# Reshaping a minibinder against a PadR-type regulator

The target is a transcription regulator PadR N-terminal domain-containing protein from Actinomycetes.

Target sequence: MDVKTQQWLHGFLDFCLLGLIDAQRDYGRGLAERLARSGFGEIPGGTLYPALVRMERQGLIAASKEPSAAGPPRKYYETTAKGREAFHELVETWEQFKAAVEATVDGKAIPREAIARQATIRGGEATGREEAIRQDEPIGREGDWR

Starting binder: SIASEYIRQLRSILRRAERRGELSPEDYRRAQELVEKLQELYDEAERRLAEEDDDGEDIEEAYEEFFDVIDPIQFIFKKGGLAVLAQ

Computed backbone of the complex, before any changes:
Amino acid sequence: MDVKTQQWLHGFLDFCLLGLIDAQRDYGRGLAERLARSGFGEIPGGTLYPALVRMERQGLIAASKEPSAAGPPRKYYETTAKGREAFHELVETWEQFKAAVEATVDGKAIPREAIARQATIRGGEATGREEAIRQDEPIGREGDWR
Amino acid sequence: SIASEYIRQLRSILRRAERRGELSPEDYRRAQELVEKLQELYDEAERRLAEEDDDGEDIEEAYEEFFDVIDPIQFIFKKGGLAVLAQ
């Protein structure tokens, strides 16, 4: 895994772990295996375990020991009520962020009328509302603009 | 790693505080001792990760202790008006 992929994962690791634990409670090595199967490759233990401990200290996940027939008890994590709420908020934020990134990197242009309208309104508007800016059926939809 | 980044940041803050005289000699020495303890805990956690042990509990315990040691370091830093680690 190269340095750029590692940098991106650091920003999303807690979100990914919350999602995995919320879907099915698990222990550290099980979570590492599930992350690897999801396409992240091997996650270093020096990245994984401190994140789990931090999330537990923040009250997002809770641990319990489970008996093991083959060895010492395993420390399983499950989401708390706080963790589930945080995860649901992160899902919404991620969907908005993902859509914005995709629109930007695809080279999508903001419609010209929306840009001109935005510049005119900014002088008097505290917060934009959706009423007039978006979703109009302008020429831009039928024409190419790049 | 996350833990090695914490240690690096704490050492940087501590070096700056020494140059500027922002901590009492006793607080500086105590913070140094605690940072060395963090280094020991980090090295132990890395050693356990390198073993073929799949328990995981010993590794998690080492990192729990690691974060417990950070708290008194941050207390010393707050007393001196220094930066605190980002969460």

Every structure and change in binding described here was predicted by computation, not measured.

## The binder's helices and target Tyr49

The first step changed binder Ile59, which lay against target Tyr49 in helix 3 of the binder, to Leu. This was predicted to impair binding relative to the starting design, which remained the baseline. No reliable pose emerged, but since the two side chains are equally large and hydrophobic, shape probably matters here.

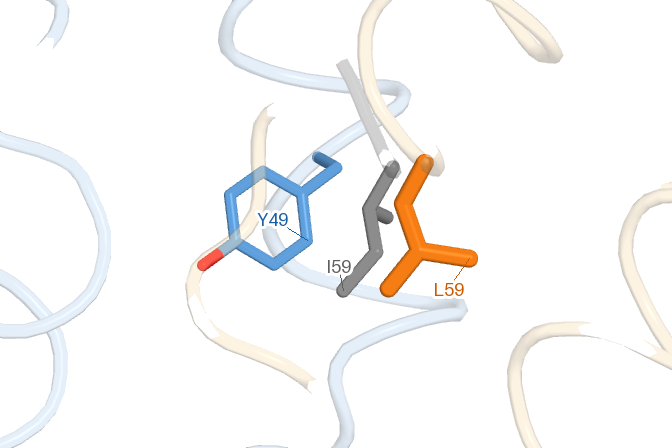
Binder Ile59 to Leu beside target Tyr49, with the old side chain gray, the new one orange and target residues blue. Here and below, any dashes link polar atoms that lie close in one sampled model; only those that persist from model to model count as bonds in the text.

Arg11, in binder helix 1, had no lasting contact with the target and was changed to Lys. Predicted binding was essentially unchanged, so the baseline stood. The pose shifted, but Lys kept the positive charge and likewise made no steady contact.

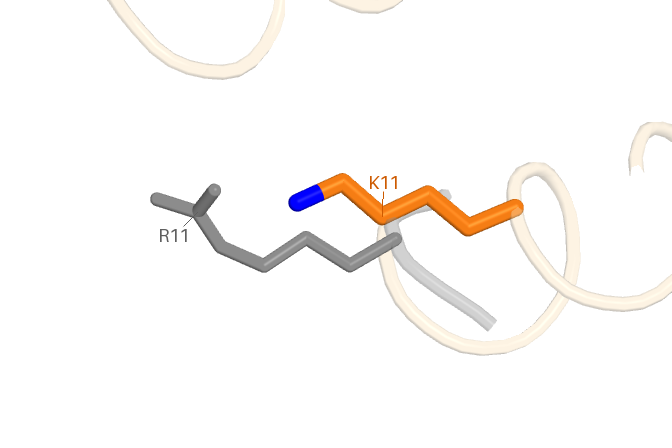
Binder Arg11 to Lys, with no target residue close enough to draw.

Three binder substitutions came together: Asp54 to Gln, Glu57 to Trp and Tyr63 to Leu. Asp54, in a loop, and Glu57 had formed salt bridges with target Arg29 and Lys65, respectively, while Tyr63 rested on target Tyr49 and Pro50. The variant was predicted to bind far worse and was discarded. It could not be placed with confidence; losing the charge pairs, the aromatic ring or both could be responsible.

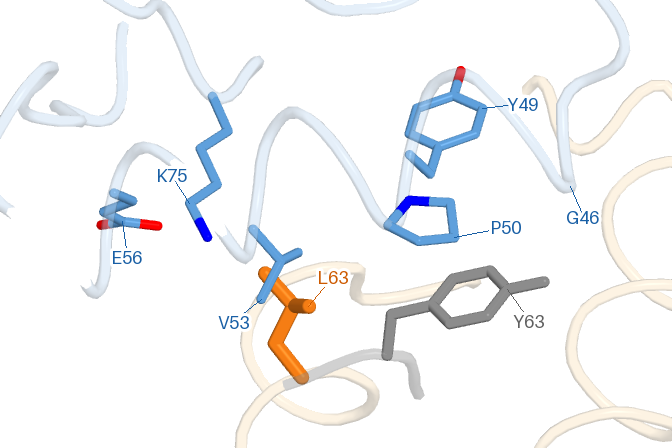
Binder Tyr63 to Leu, overlaid on the earlier pose, near target Gly46, Tyr49, Pro50 and Val53.

Next, binder Glu46 went to Ser and Glu64 to Ile. Glu46 had only grazed target Gly46, whereas Glu64 touched target Val53 and paired with Lys75, despite the like charge of target Glu56 nearby. The predicted effect was negative, and neither was kept. The pose was uncertain, and the lost salt bridge is only one possible cause.

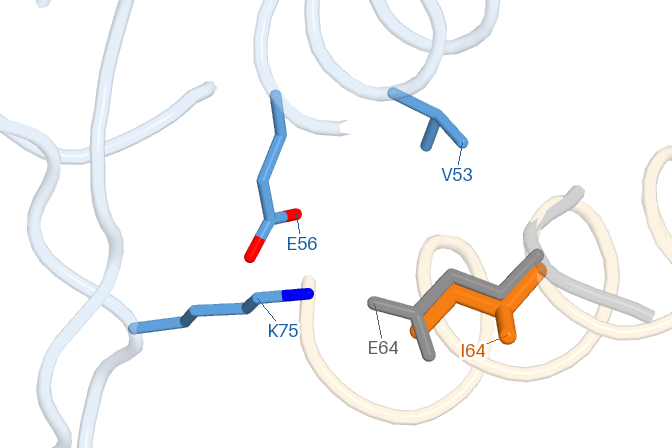
Binder Glu64 to Ile, overlaid on the earlier pose, near target Val53, Glu56 and Lys75.

Binder Glu60, which lay against target Tyr49, Lys75 and Tyr77 and hydrogen-bonded to the last of these, became Asp. This was predicted to diminish binding and was dropped. No dependable pose was found. Asp has the same charge but is a carbon shorter, so it may offer too little nonpolar surface to these neighbors.

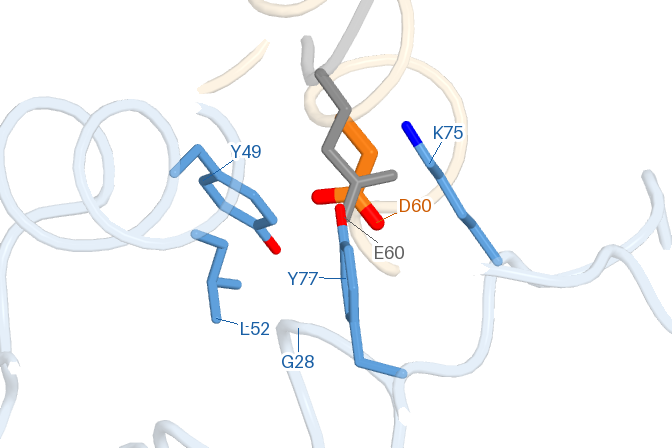
Binder Glu60 to Asp among target Tyr49, Leu52, Lys75 and Tyr77.

In binder helix 2, Leu49 contacted target Gly45 and Tyr49 and was replaced by Ile. The predicted effect was neutral, and Leu stayed. Ile reached only Gly45, suggesting that this position's contact with the tyrosine was dispensable.

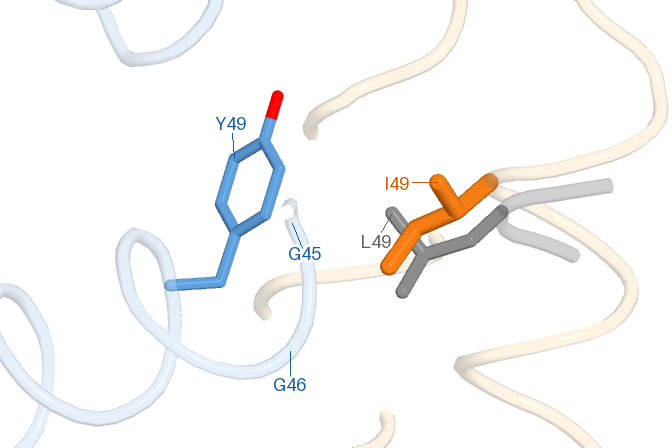
Binder Leu49 to Ile near target Gly45, Gly46 and Tyr49.

Binder Gly56, in helix 3, just brushed target Tyr49 and was changed to Leu. The variant was predicted to bind worse and was set aside. Its pose was unreliable, but a branched, purely hydrophobic side chain may be a poor match for this spot.

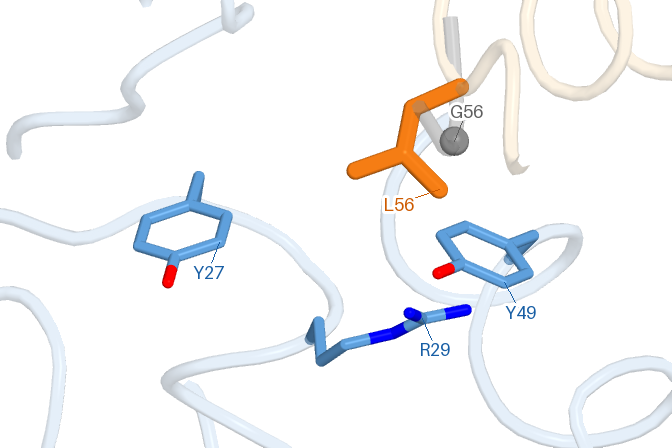
Binder Gly56 to Leu near target Tyr27, Arg29 and Tyr49.

## Helix 3 and the binder's N-terminus

The next step combined binder Glu46 to Lys with Phe67 to Asn. Glu46 was at the fringe of target Gly46, while Phe67 covered target Pro50, Val53 and Arg57. The pair was predicted to impair binding and was rejected. No trustworthy pose resulted. Polar Asn may suit that largely nonpolar patch poorly, though the charge reversal could also have contributed.

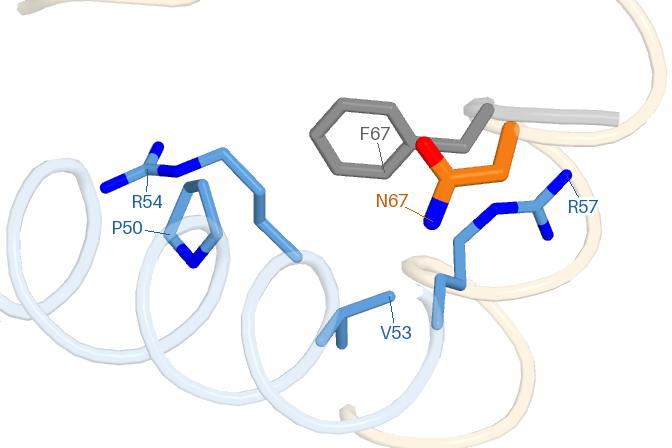
Binder Phe67 to Asn, overlaid on the earlier pose, near target Pro50, Val53, Arg54 and Arg57.

Binder Asp43 was then changed to Glu, and Glu60 to Leu. Asp43 had no steady partner, and Glu60 sat against target Tyr49, Lys75 and Tyr77. Together they were predicted to improve binding, and this became the baseline. Glu43 stayed clear of the target, while Leu60 touched Tyr49 and Lys75 and gave up the hydrogen bond to Tyr77. Leu was not tested alone, but this result and the Asp result both fit a site that favors nonpolar contact over negative charge.

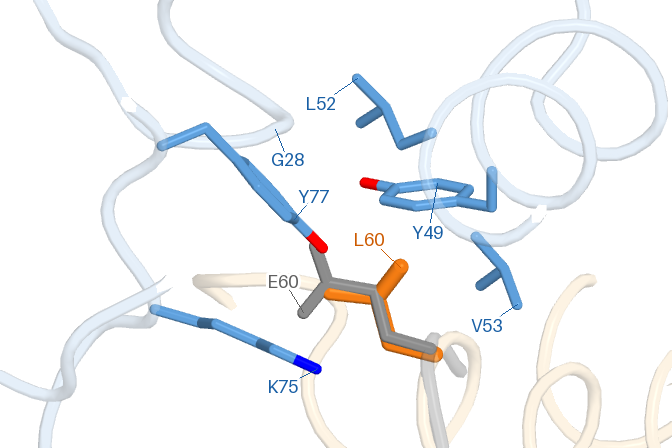
Binder Glu60 to Leu among target Tyr49, Leu52, Val53, Lys75 and Tyr77.

Binder Glu57, salt-bridged to target Lys65, was shortened to Asp. Predicted binding hardly moved, and Glu was retained. Asp only skimmed target Lys65, Pro73, Arg74 and Lys75, so the salt bridge apparently contributed little.

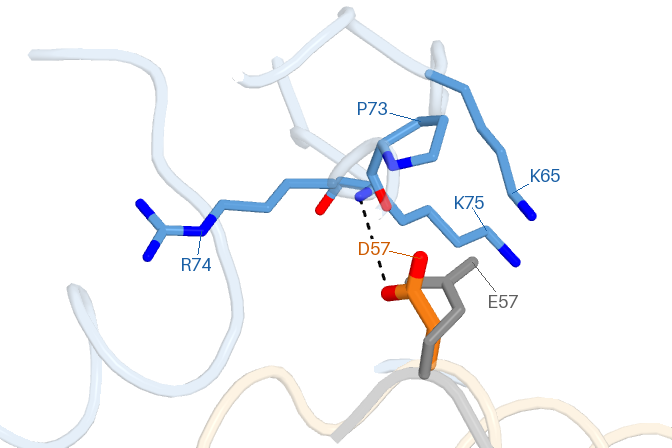
Binder Glu57 to Asp near target Lys65, Pro73, Arg74 and Lys75.

Binder Ile2 to Leu was paired with Asp54 to Ile. In this baseline, Ile2 leaned on target Pro50 and Asp54 scarcely reached target Arg29. The variant was predicted to bind about as well and was not adopted. Leu2 preserved the Pro50 contact, the backbone of Ile54 hydrogen-bonded to Arg29, and binder Glu57 gained contact with target Lys75. An acid at position 54 thus seemed unnecessary.

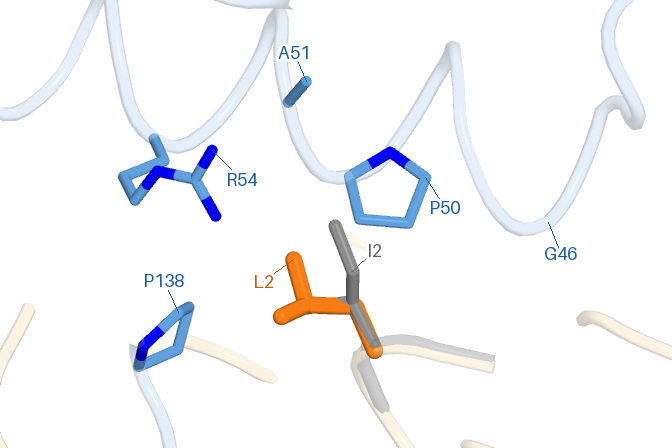
Binder Ile2 to Leu, with the old binder overlaid on the new pose, near target Gly46, Pro50, Ala51 and Arg54.

Another step took binder Ile2 to Met, Tyr63 to Arg and Phe67 to Tyr. All three had touched target Pro50; Tyr63 also met target Tyr49 and Val53, and Phe67 met Val53, Arg54 and Arg57. This was predicted to diminish binding sharply, and the baseline held. No credible pose was obtained. Both large setbacks so far had removed Tyr63, which suggests that its ring matters, although neither isolated it.

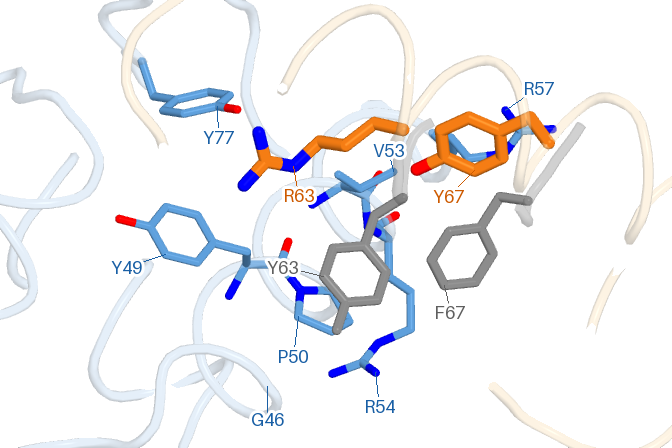
Binder Phe67 to Tyr and Tyr63 to Arg, overlaid on the earlier pose, near target Tyr49, Pro50, Val53 and Arg57.

Binder Ile2, on target Pro50, was next changed to Lys, while Glu64, on target Val53 and paired with Lys75, became Asp. The predicted effect was negative, so both were dropped. Lys2 merely grazed target His10 and Arg146, Asp64 formed a salt bridge and a backbone hydrogen bond with target Arg57, and binder Phe67 left Pro50. The new polar contacts may not have made up for the lost nonpolar ones.

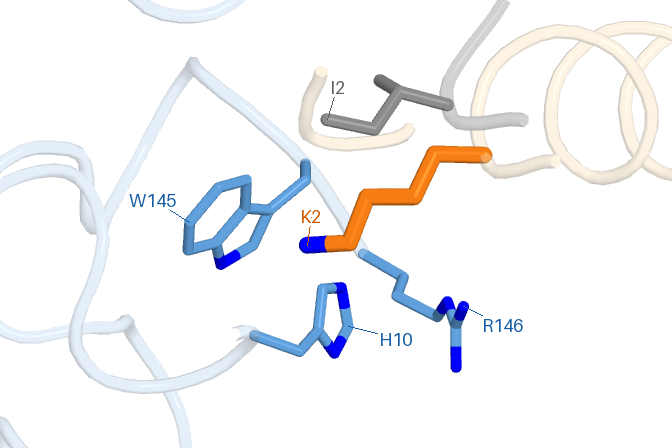
Binder Ile2 to Lys, with the old binder overlaid on the new pose, near target His10, Trp145 and Arg146.

Binder Gly56, with its faint contact to target Tyr49, was changed to Glu. This single substitution was predicted to boost binding and entered the baseline. The new side chain lay against target Gly28, Arg29 and Tyr49, hydrogen-bonding to Tyr49 and to the backbone of the other two. A carboxylate can accept hydrogen bonds from backbone NH groups and a tyrosine hydroxyl. Leu cannot, which probably explains their opposite outcomes.

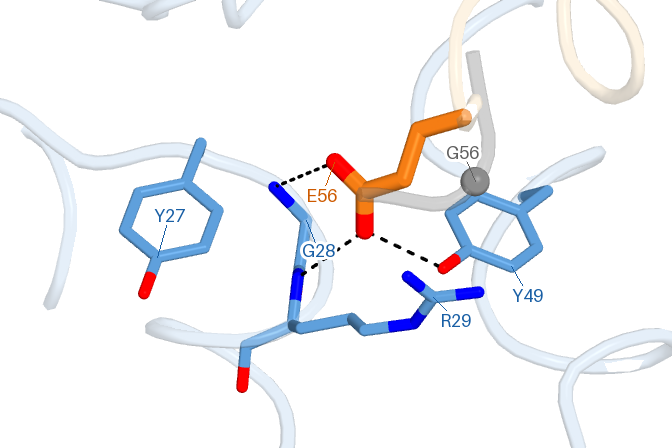
Binder Gly56 to Glu beside target Tyr27, Gly28, Arg29 and Tyr49.

## The binder's outer positions and the patch at target Val53

Binder Arg11 to Lys was combined with Gln39 to Leu, in helix 2; neither original residue had a steady target contact. The variant was predicted to bind worse and was not kept. The new residues also stayed off the target, but binder Ser1 lost target Gly46, and binder Ile2 lost target Thr47 and Pro50. The effect therefore seemed indirect.

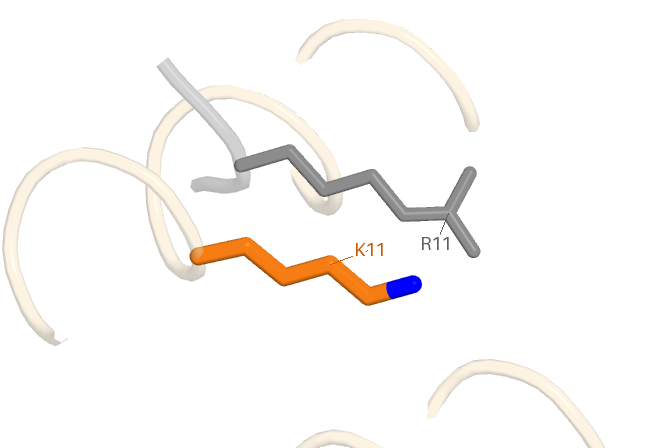
Binder Arg11 to Lys, with no target residue near enough to show.

Also in helix 2, and without lasting target contacts, binder Tyr28 became Phe and Gln32 became Lys. There was no appreciable predicted effect, and the baseline was unchanged. Neither replacement engaged the target, consistent with some tolerance at these positions.

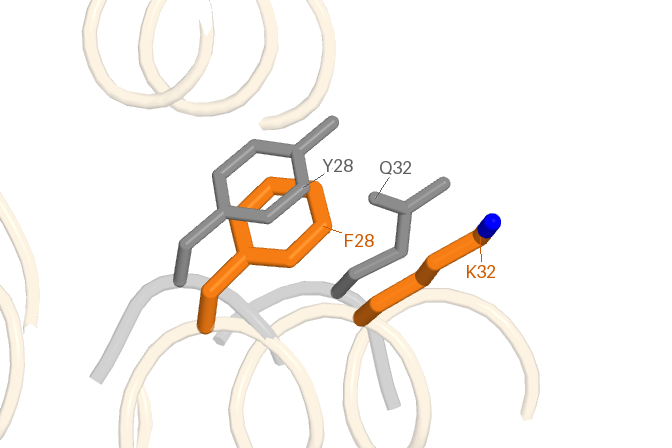
Binder Tyr28 to Phe and Gln32 to Lys, with no target residue within drawing range.

Binder Gln39, which had no regular partner on the target, was then changed to Leu alone. This was predicted to impair binding, and Gln stayed. The same Ser1 and Ile2 contacts disappeared, so Leu39 was sufficient to reproduce the earlier loss. It made no steady target contact itself, and how it disturbed the binder's N-terminus was unclear.

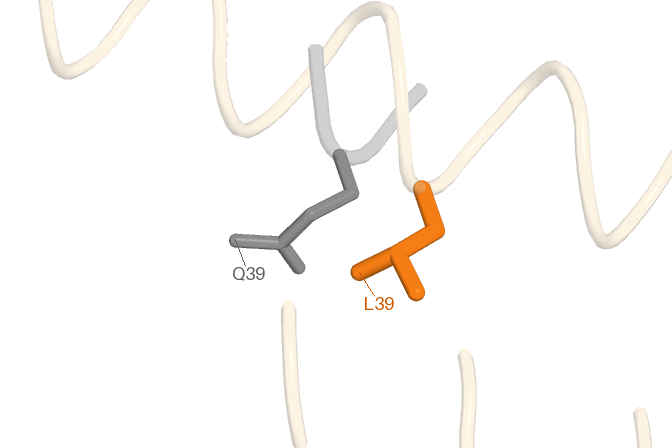
Binder Gln39 to Leu, with no target residue close enough to appear.

Binder Arg11 to Lys, Glu40 to Asp and Phe67 to Leu were made together. Only Phe67 had a steady hold on the target, at Pro50, Val53 and Arg57. The combination was predicted to improve binding and became the baseline. Lys11 and Asp40 stayed off the target, and Leu67 touched just Val53. Binder Ser1 gained target Pro44, while Ile2 traded target Pro50 for His10 and a backbone hydrogen bond to Thr47. Binder Leu49 lost target Gly45, and Glu57 no longer pressed against target Lys65. The smaller Leu may have let the binder settle differently, but no single substitution can be credited.

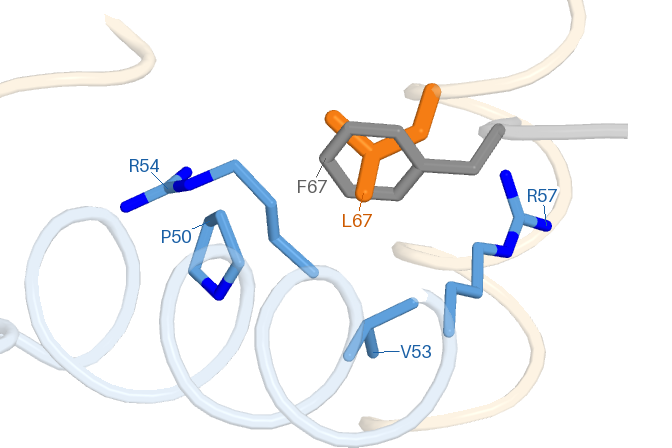
Binder Phe67 to Leu near target Pro50, Val53, Arg54 and Arg57.

## The assembled interface

The best design carried Arg11 to Lys, Glu40 to Asp, Asp43 to Glu, Gly56 to Glu, Glu60 to Leu and Phe67 to Leu. It was predicted to bind far better than the starting binder, with a confidently modelled interface.

Final binder: SIASEYIRQLKSILRRAERRGELSPEDYRRAQELVEKLQDLYEEAERRLAEEDDDEEDILEAYEEFLDVIDPIQFIFKKGGLAVLAQ

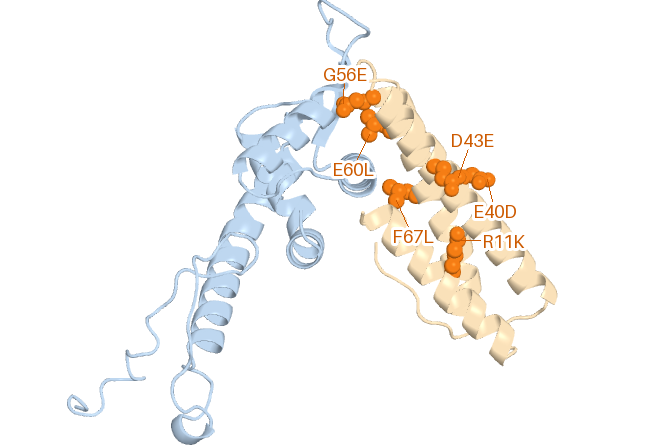
The whole final complex, with the target pale blue, the binder pale orange and side chains that differ from the start as orange spheres.

## What the target wants from a binder

The predictions favor a helix that covers target Tyr49, Pro50 and Val53 with well-fitted nonpolar and aromatic side chains: binder Ile59, Leu60, Tyr63 and Leu67. Beside these, they favor Glu at binder position 56, hydrogen-bonding to Tyr49 and the backbone of target Gly28 and Arg29. This was the only gain traced to a single substitution.

At the edges, the best model kept binder Glu57 and Asp68 paired with target Lys65 and Arg57, respectively, and Glu64 against target Val53, although Asp was tolerated at 57. Its N-terminus rested on target His10, Pro44, Gly46 and Thr47, with Ile at binder position 2, where Leu had also been tolerated.

The predictions argue against Leu at binder positions 39, 56 and 59, and against Asp at 60. Less firmly, because these came only in combinations, they discourage replacing Tyr63 or Glu64, or putting Lys at 2 or Asn at 67.